# Designing a minibinder against RadC

The target is the DNA repair protein RadC from Alphaproteobacteria.

Target sequence: MLAYVRGALAHEPREQFRVLYLDKRNILMREEHRADGTVDHAPVYVREVVRRALELSASAMILVHNHPSGDPTPSRADIEMTRRVIEAARVFDIQVHDHVVVGREGEQSFRALGLI

Starting binder: MSRSARRLFALLKSKGRKQLLIGLFMLVEAVEDLKEEGPSYEELRREVERAIEEAKEMVEEAGEEMSPEELREIRRELAALAREMRREARRRR

Computed backbone of the complex, before any changes:
Amino acid sequence: MLAYVRGALAHEPREQFRVLYLDKRNILMREEHRADGTVDHAPVYVREVVRRALELSASAMILVHNHPSGDPTPSRADIEMTRRVIEAARVFDIQVHDHVVVGREGEQSFRALGLI
Amino acid sequence: MSRSARRLFALLKSKGRKQLLIGLFMLVEAVEDLKEEGPSYEELRREVERAIEEAKEMVEEAGEEMSPEELREIRRELAALAREMRREARRRR
């Protein structure tokens, strides 16, 4: 599942964010495309991410986005946005399991980097 | 998320006020989303005041089913949040 999303995003020319919403057994409920951005940055509206989780009755989510540059290193903006999503989701006991940044050169997991 | 917002949301959660919690959360986050769009000070100030007024209305409506002590506690935390939101808006002048 995650490998499938990575493959779909690795070669995208624009930065795109997808949110994978999961139920309490971590089964995928919905994959949603959240933002089309510039080549440098795609804005993610935290309110909409959490609102959708509530509508779906999701218990968890995984964030995925690509860097068109090919370099999957999280930016400061990526880190700050992710922290905002985690804090907002916690209000409703919704887990953010990871944020994965993909590019042609590979991928980076926030969890593996200790950013989550 | 500001300290006042965290306190208010924690209070509402501990009291089991889920509908009110969701409503207030959405109002607060709508202002945060607006900030990401780079608004003028006048635009941000106007939206902050609208959000505060709507939040007060939600609290008063929900308060019809609350003890006076619970309602007072929620009002106090909302007032603190309102002061923070106004202060943050002024910093963007």

All structures and effects on binding here are a model's predictions, presumably reasonable but not measured.

## F25D and E29Y

On the binder's second helix, Phe25 rests on target Val50, Ala88 and Phe92, while Glu29 touches target Arg47 and pairs with Arg84. Do F25D and E29Y make a better binder?

No, it is predicted to be far poorer, with no reliable pose. A charge probably suits that nonpolar patch badly, though either swap could be responsible. The starting binder remains the working design.

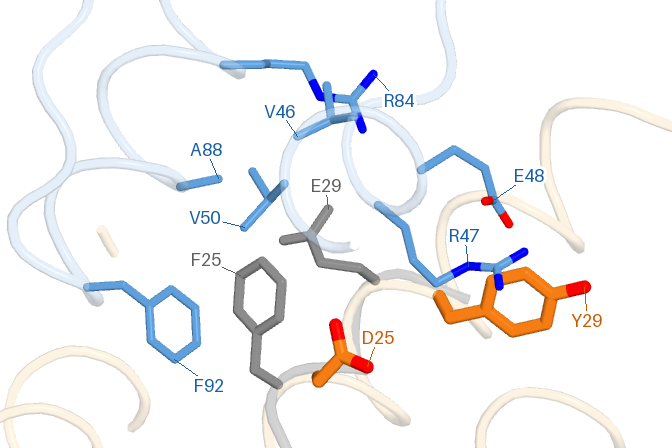
F25D and E29Y on the earlier pose near target Arg47, Val50 and Phe92, with old side chains gray, new ones orange and target residues blue. The close-ups each come from a single predicted structure, whose polar contacts are dashed; only those that persist from model to model count as bonds in the text.

## E29F and D33L

Binder Glu29 and Asp33 form salt bridges with target Arg84 and Arg47, respectively. Would E29F with D33L leave binding unaffected?

No, predicted binding drops sharply. The binder shifts, setting Phe29 against target Val46 and Arg47, and Leu33 against target Pro43. These nonpolar contacts apparently cannot replace both salt bridges.

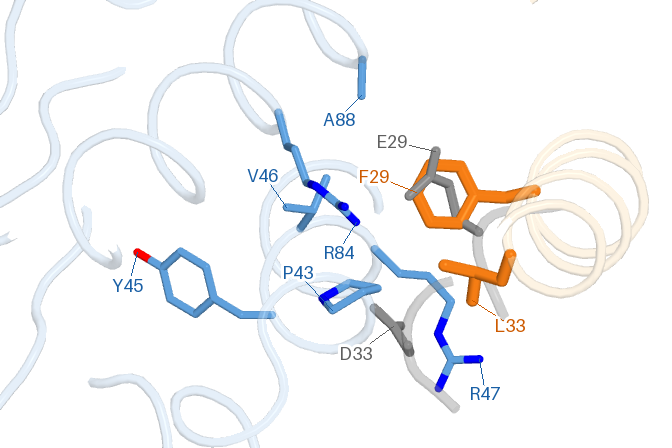
E29F and D33L beside target Pro43, Val46, Arg47 and Arg84.

## K13L and E37R

Lys13, on the binder's first helix, bonds to target Asp93 and the Val91 backbone; binder Glu37 grazes target Tyr45. Does the K13L, E37R mutant lose or gain affinity?

It loses predicted affinity. Leu13 only brushes target Phe92, and Arg37 finds no lasting partner. Losing lysine's polar bonds is a likely cause.

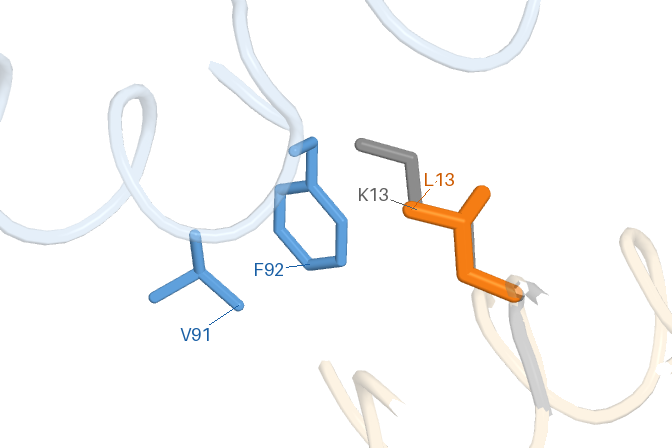
K13L near target Val91 and Phe92, with the old binder laid onto the new pose.

## M1Y and D33W

Binder Met1 touches target Glu87 and Val91, while Asp33 lies against target Tyr45 and pairs with Arg47. Do M1Y and D33W improve on the working design?

No, modelled binding is much poorer. Tyr1 meets target Ala88 and Val91, and Trp33 meets target Pro43 and Arg84. Tryptophan cannot keep the salt bridge, which may explain the drop.

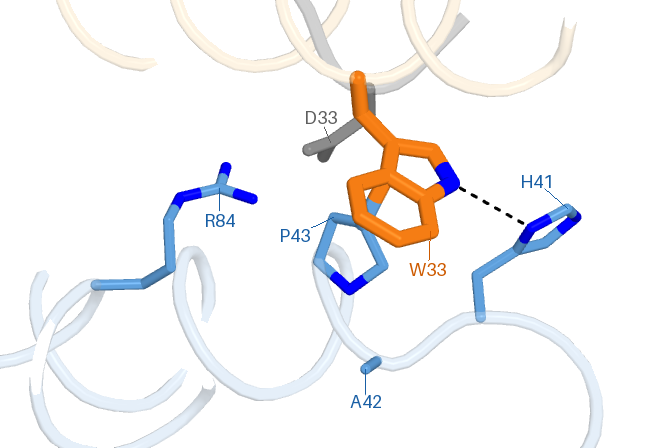
D33W near target Pro43 and Arg84, with the old binder laid onto the new pose.

## M1E and R6H

Target Glu87 forms a hydrogen bond with the backbone of binder Met1 and a salt bridge with binder Arg6. Is binding indifferent to M1E and R6H?

No, it is expected to drop. Neither new residue keeps steady hold of the target. Adding an acid and removing a positive charge near an acidic partner is plausibly unfavorable.

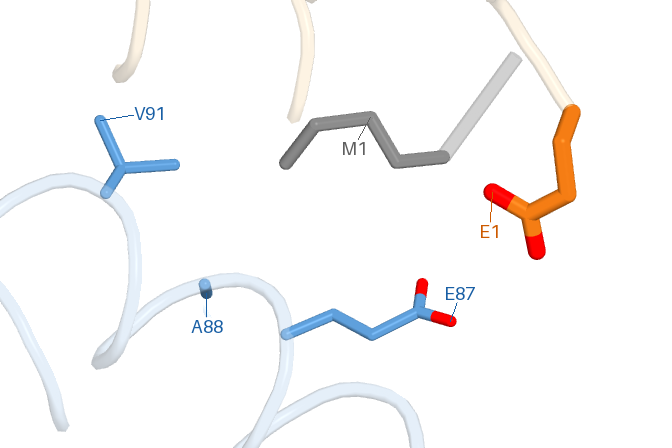
M1E with target Glu87, Ala88 and Val91.

## M1K and D33V

Met1, at the binder's tip, leans on target Glu87 and Val91, and Asp33 pairs with target Arg47. Which way do M1K and D33V move affinity?

Predicted affinity falls steeply, and no dependable pose emerges. The missing acid at position 33 is a suspect, though its effect is not isolated.

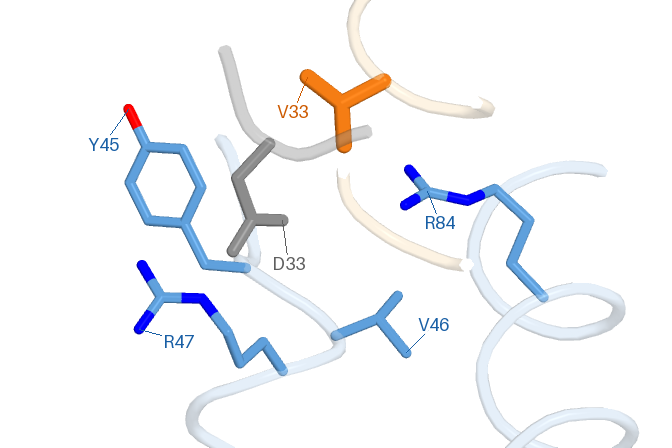
D33V on the earlier pose, near target Tyr45, Arg47 and Arg84.

## K13F and E37R

Binder Lys13 pairs with target Asp93, while Glu37 just reaches target Tyr45. Is the K13F, E37R mutant the better binder?

No, it is poorer in the prediction. The pose moves, and neither new side chain settles on the target. An aromatic ring seems no substitute for lysine's charge.

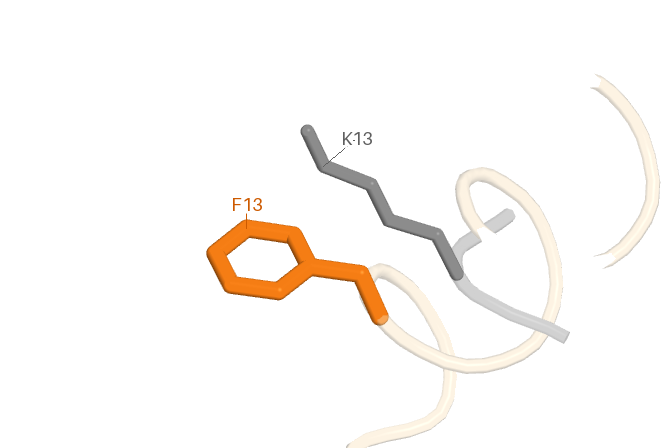
K13F with the old binder laid onto the new pose and no target residue close enough to draw.

## E29D and E37Y

Binder Glu29 touches target Arg47 and pairs with Arg84; Glu37 skims target Tyr45. Would E29D and E37Y leave binding unchanged?

Yes, predicted binding is essentially unaffected, and the swaps are not kept. Asp29 pairs with both arginines and bonds to the target's Arg47 backbone, while Tyr37 rests on target Pro43. The contacts do not explain why these additions bring no gain.

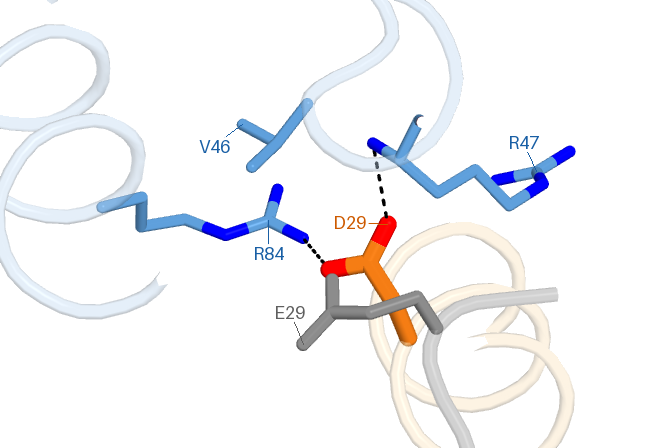
E29D with target Val46, Arg47 and Arg84.

## F25I and A30L

Binder Phe25 covers target Val50, Ala88 and Phe92, and Ala30 touches target Arg47. Do F25I and A30L cost affinity or add it?

They cost predicted affinity. Leu30 still touches the arginine, while Ile25 trades target Val50 for Val91. A smaller, branched side chain may span this patch less well than a ring.

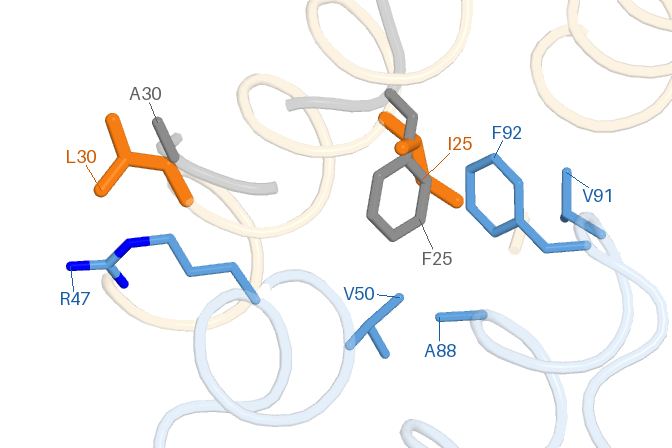
F25I and A30L with target Arg47, Val50, Val91 and Phe92.

## D33Y and E36D

Binder Asp33 contacts target Tyr45 and Arg47, and Glu36 lightly brushes target Arg84. Does the D33Y, E36D mutant beat the working design?

No, it is computed to bind far more poorly, and its placement is uncertain. E36D preserves its charge, so removing the acid at 33 seems the likelier cause.

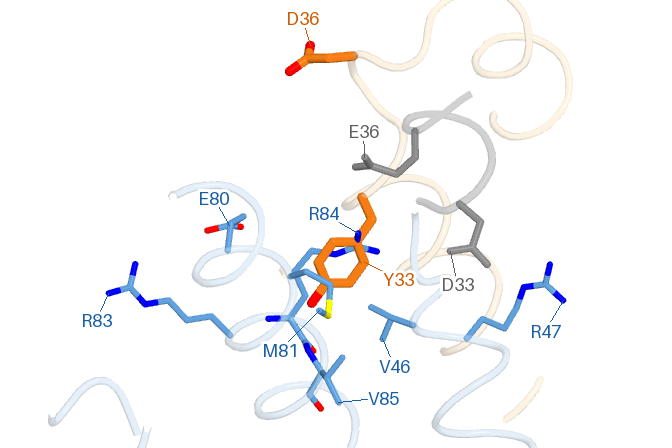
D33Y and E36D on the earlier pose, near target Arg47 and Arg84.

## R6L and K13F

Binder Arg6 and Lys13 pair with target Glu87 and Asp93, respectively. Can R6L and K13F be made without affecting binding?

No, modelled binding drops greatly. In a shifted pose, Leu6 lies on target Val91 and Phe13 on target Phe92. The first helix loses both salt bridges, which probably outweighs this packing.

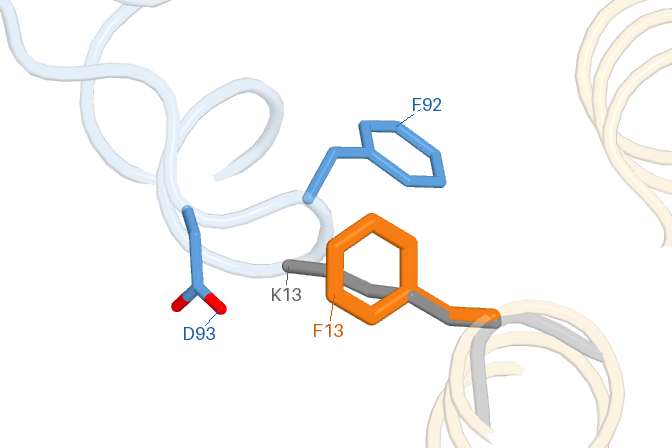
K13F near target Phe92 and Asp93, with the old binder laid onto the new pose.

## E29M and D33E

Binder Glu29 pairs with target Arg84, and Asp33 with target Arg47. Is affinity lost or gained with E29M and D33E?

Predicted affinity is gained, and this mutant becomes the working design. Both new residues lie against target Arg47, and Glu33 keeps the salt bridge while adding a hydrogen bond to that arginine's backbone. Elsewhere, binder Lys18 bonds to the backbone of target Leu54 and Glu55, while binder Arg6 loses its salt bridge. Glutamate's longer reach may help, but neither swap can be credited alone.

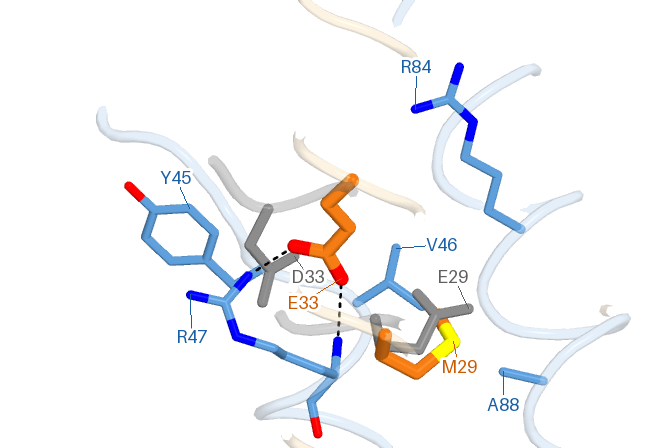
D33E and E29M with target Tyr45, Val46, Arg47 and Arg84.

## L21A and E33D

In the new working design, Leu21 sits on target Phe92, and Glu33 holds target Arg47 by side chain and backbone. Do L21A and E33D give a better binder?

No, a poorer one is predicted. Ala21 hardly reaches the target's ring, and Asp33 keeps the salt bridge without the backbone bond. Either shortening could matter.

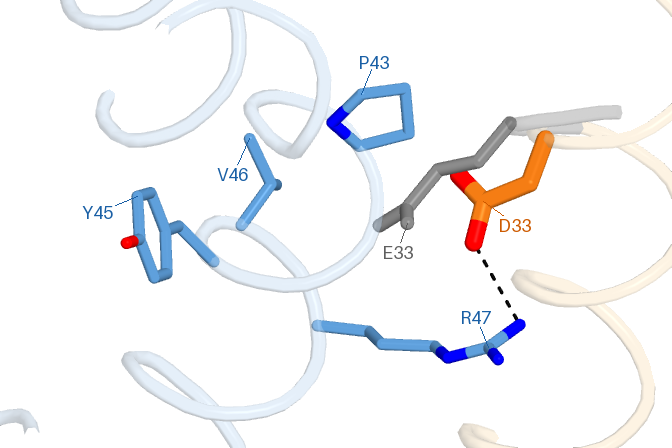
E33D with target Pro43, Tyr45, Val46 and Arg47.

## F25D and M29E

Binder Phe25 now nestles among target Arg47, Val50, Leu54, Ala88 and Phe92, and Met29 touches the same arginine. Would binding hold steady with F25D and M29E?

No, computed binding drops heavily, leaving no trustworthy pose. The starting binder tolerates Glu29, so suspicion falls mainly on placing Asp25 in a largely nonpolar site.

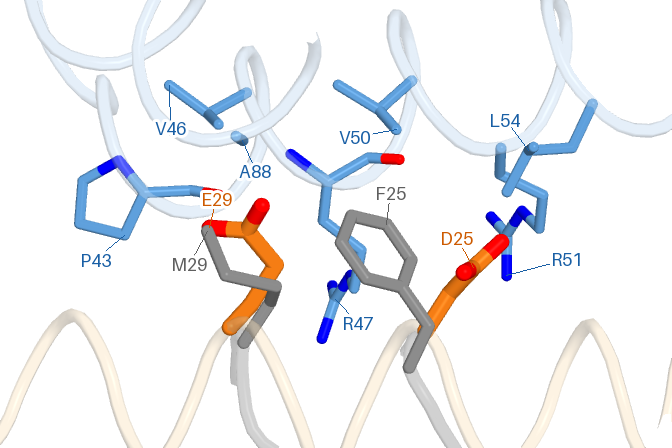
F25D and M29E with target Arg47, Val50, Leu54 and Ala88.

## L21A and G23A

Binder Leu21 contacts target Phe92, whereas Gly23 has no stable target contact. Do L21A and G23A lower or raise affinity?

They lower predicted affinity. Neither alanine engages the target steadily. Both mutants carrying L21A fare worse, suggesting that leucine's nonpolar bulk is useful.

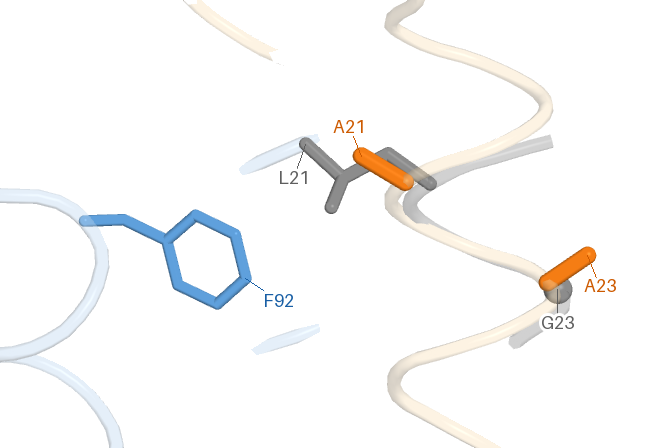
L21A and G23A with target Phe92.

## A30E and K35A

Binder Ala30 touches target Arg47, while Lys35 has no regular partner on the target. Is the A30E, K35A mutant better than the working design?

Yes, it is the better binder by prediction, and both swaps are carried forward. Glu30 lies against the arginine without a salt bridge, and Ala35 makes no steady contact, so the contacts do not explain the gain. A more negative helix may suit this arginine-rich surface.

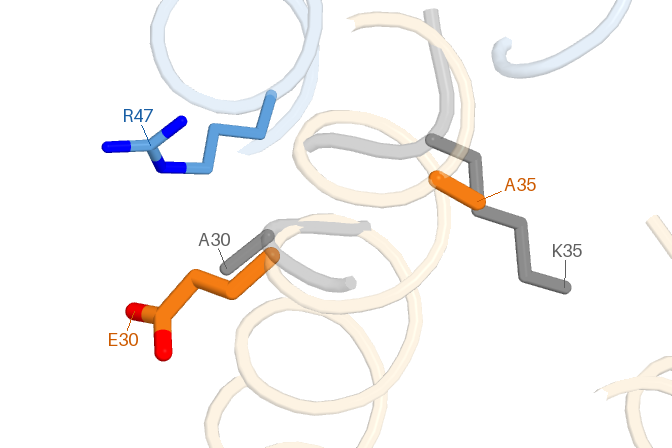
A30E and K35A with target Arg47.

## K13L and F25E

Binder Lys13 bonds to target Asp93 and the Phe92 backbone; Phe25 presses on target Arg47, Val50, Leu54 and Phe92. Would K13L and F25E leave binding as it is?

No, predicted binding falls a long way, with no convincing pose. Burying an acid while removing a salt bridge is the probable cost.

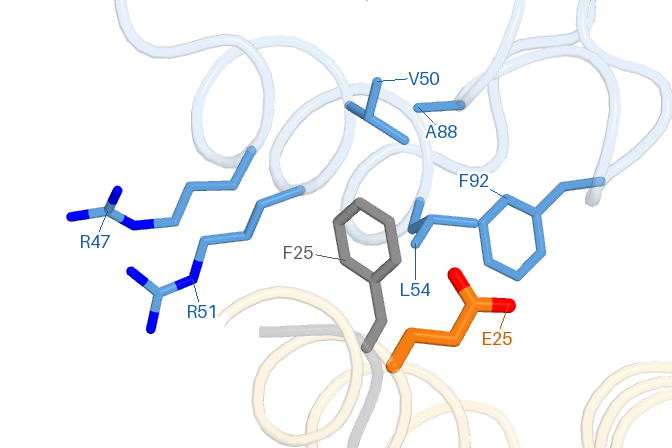
F25E on the earlier pose, near target Arg47, Val50, Leu54 and Phe92.

## What does this target want from a binder?

The best design carries E29M, A30E, D33E and K35A. It has a confidently modelled interface and is predicted to bind better than the start.

Final binder: MSRSARRLFALLKSKGRKQLLIGLFMLVMEVEELAEEGPSYEELRREVERAIEEAKEMVEEAGEEMSPEELREIRRELAALAREMRREARRRR

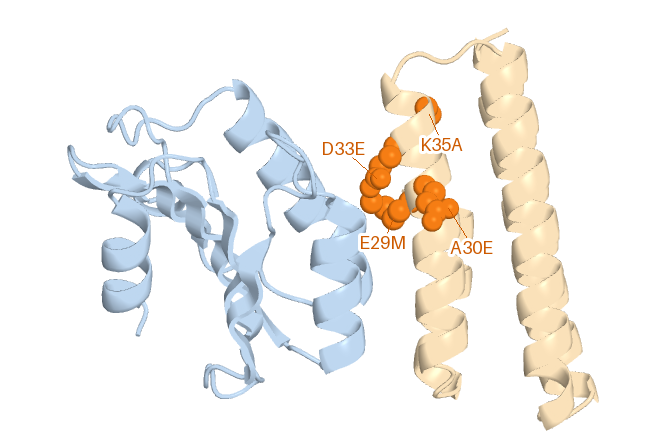
The final complex, with the target pale blue, the binder pale orange and side chains that differ from the start as orange spheres.

The predictions favor a nonpolar center, with binder Phe25 and Leu21 covering the patch around target Val50, Leu54 and Phe92. Beside it, they favor an acid at binder position 33 facing target Arg47, best as glutamate alongside Met29, with Glu30 and Ala35 added together. Polar contacts flank this center: binder Lys13 pairs with target Asp93, Lys18 bonds to the target backbone at Leu54 and Glu55, and Glu36 pairs with target Arg84.

They disfavor acids at binder position 25, smaller side chains at 21 or 25, and nonpolar or aromatic replacements at 13 or 33. Because every mutant combines swaps, each single-position preference remains an inference.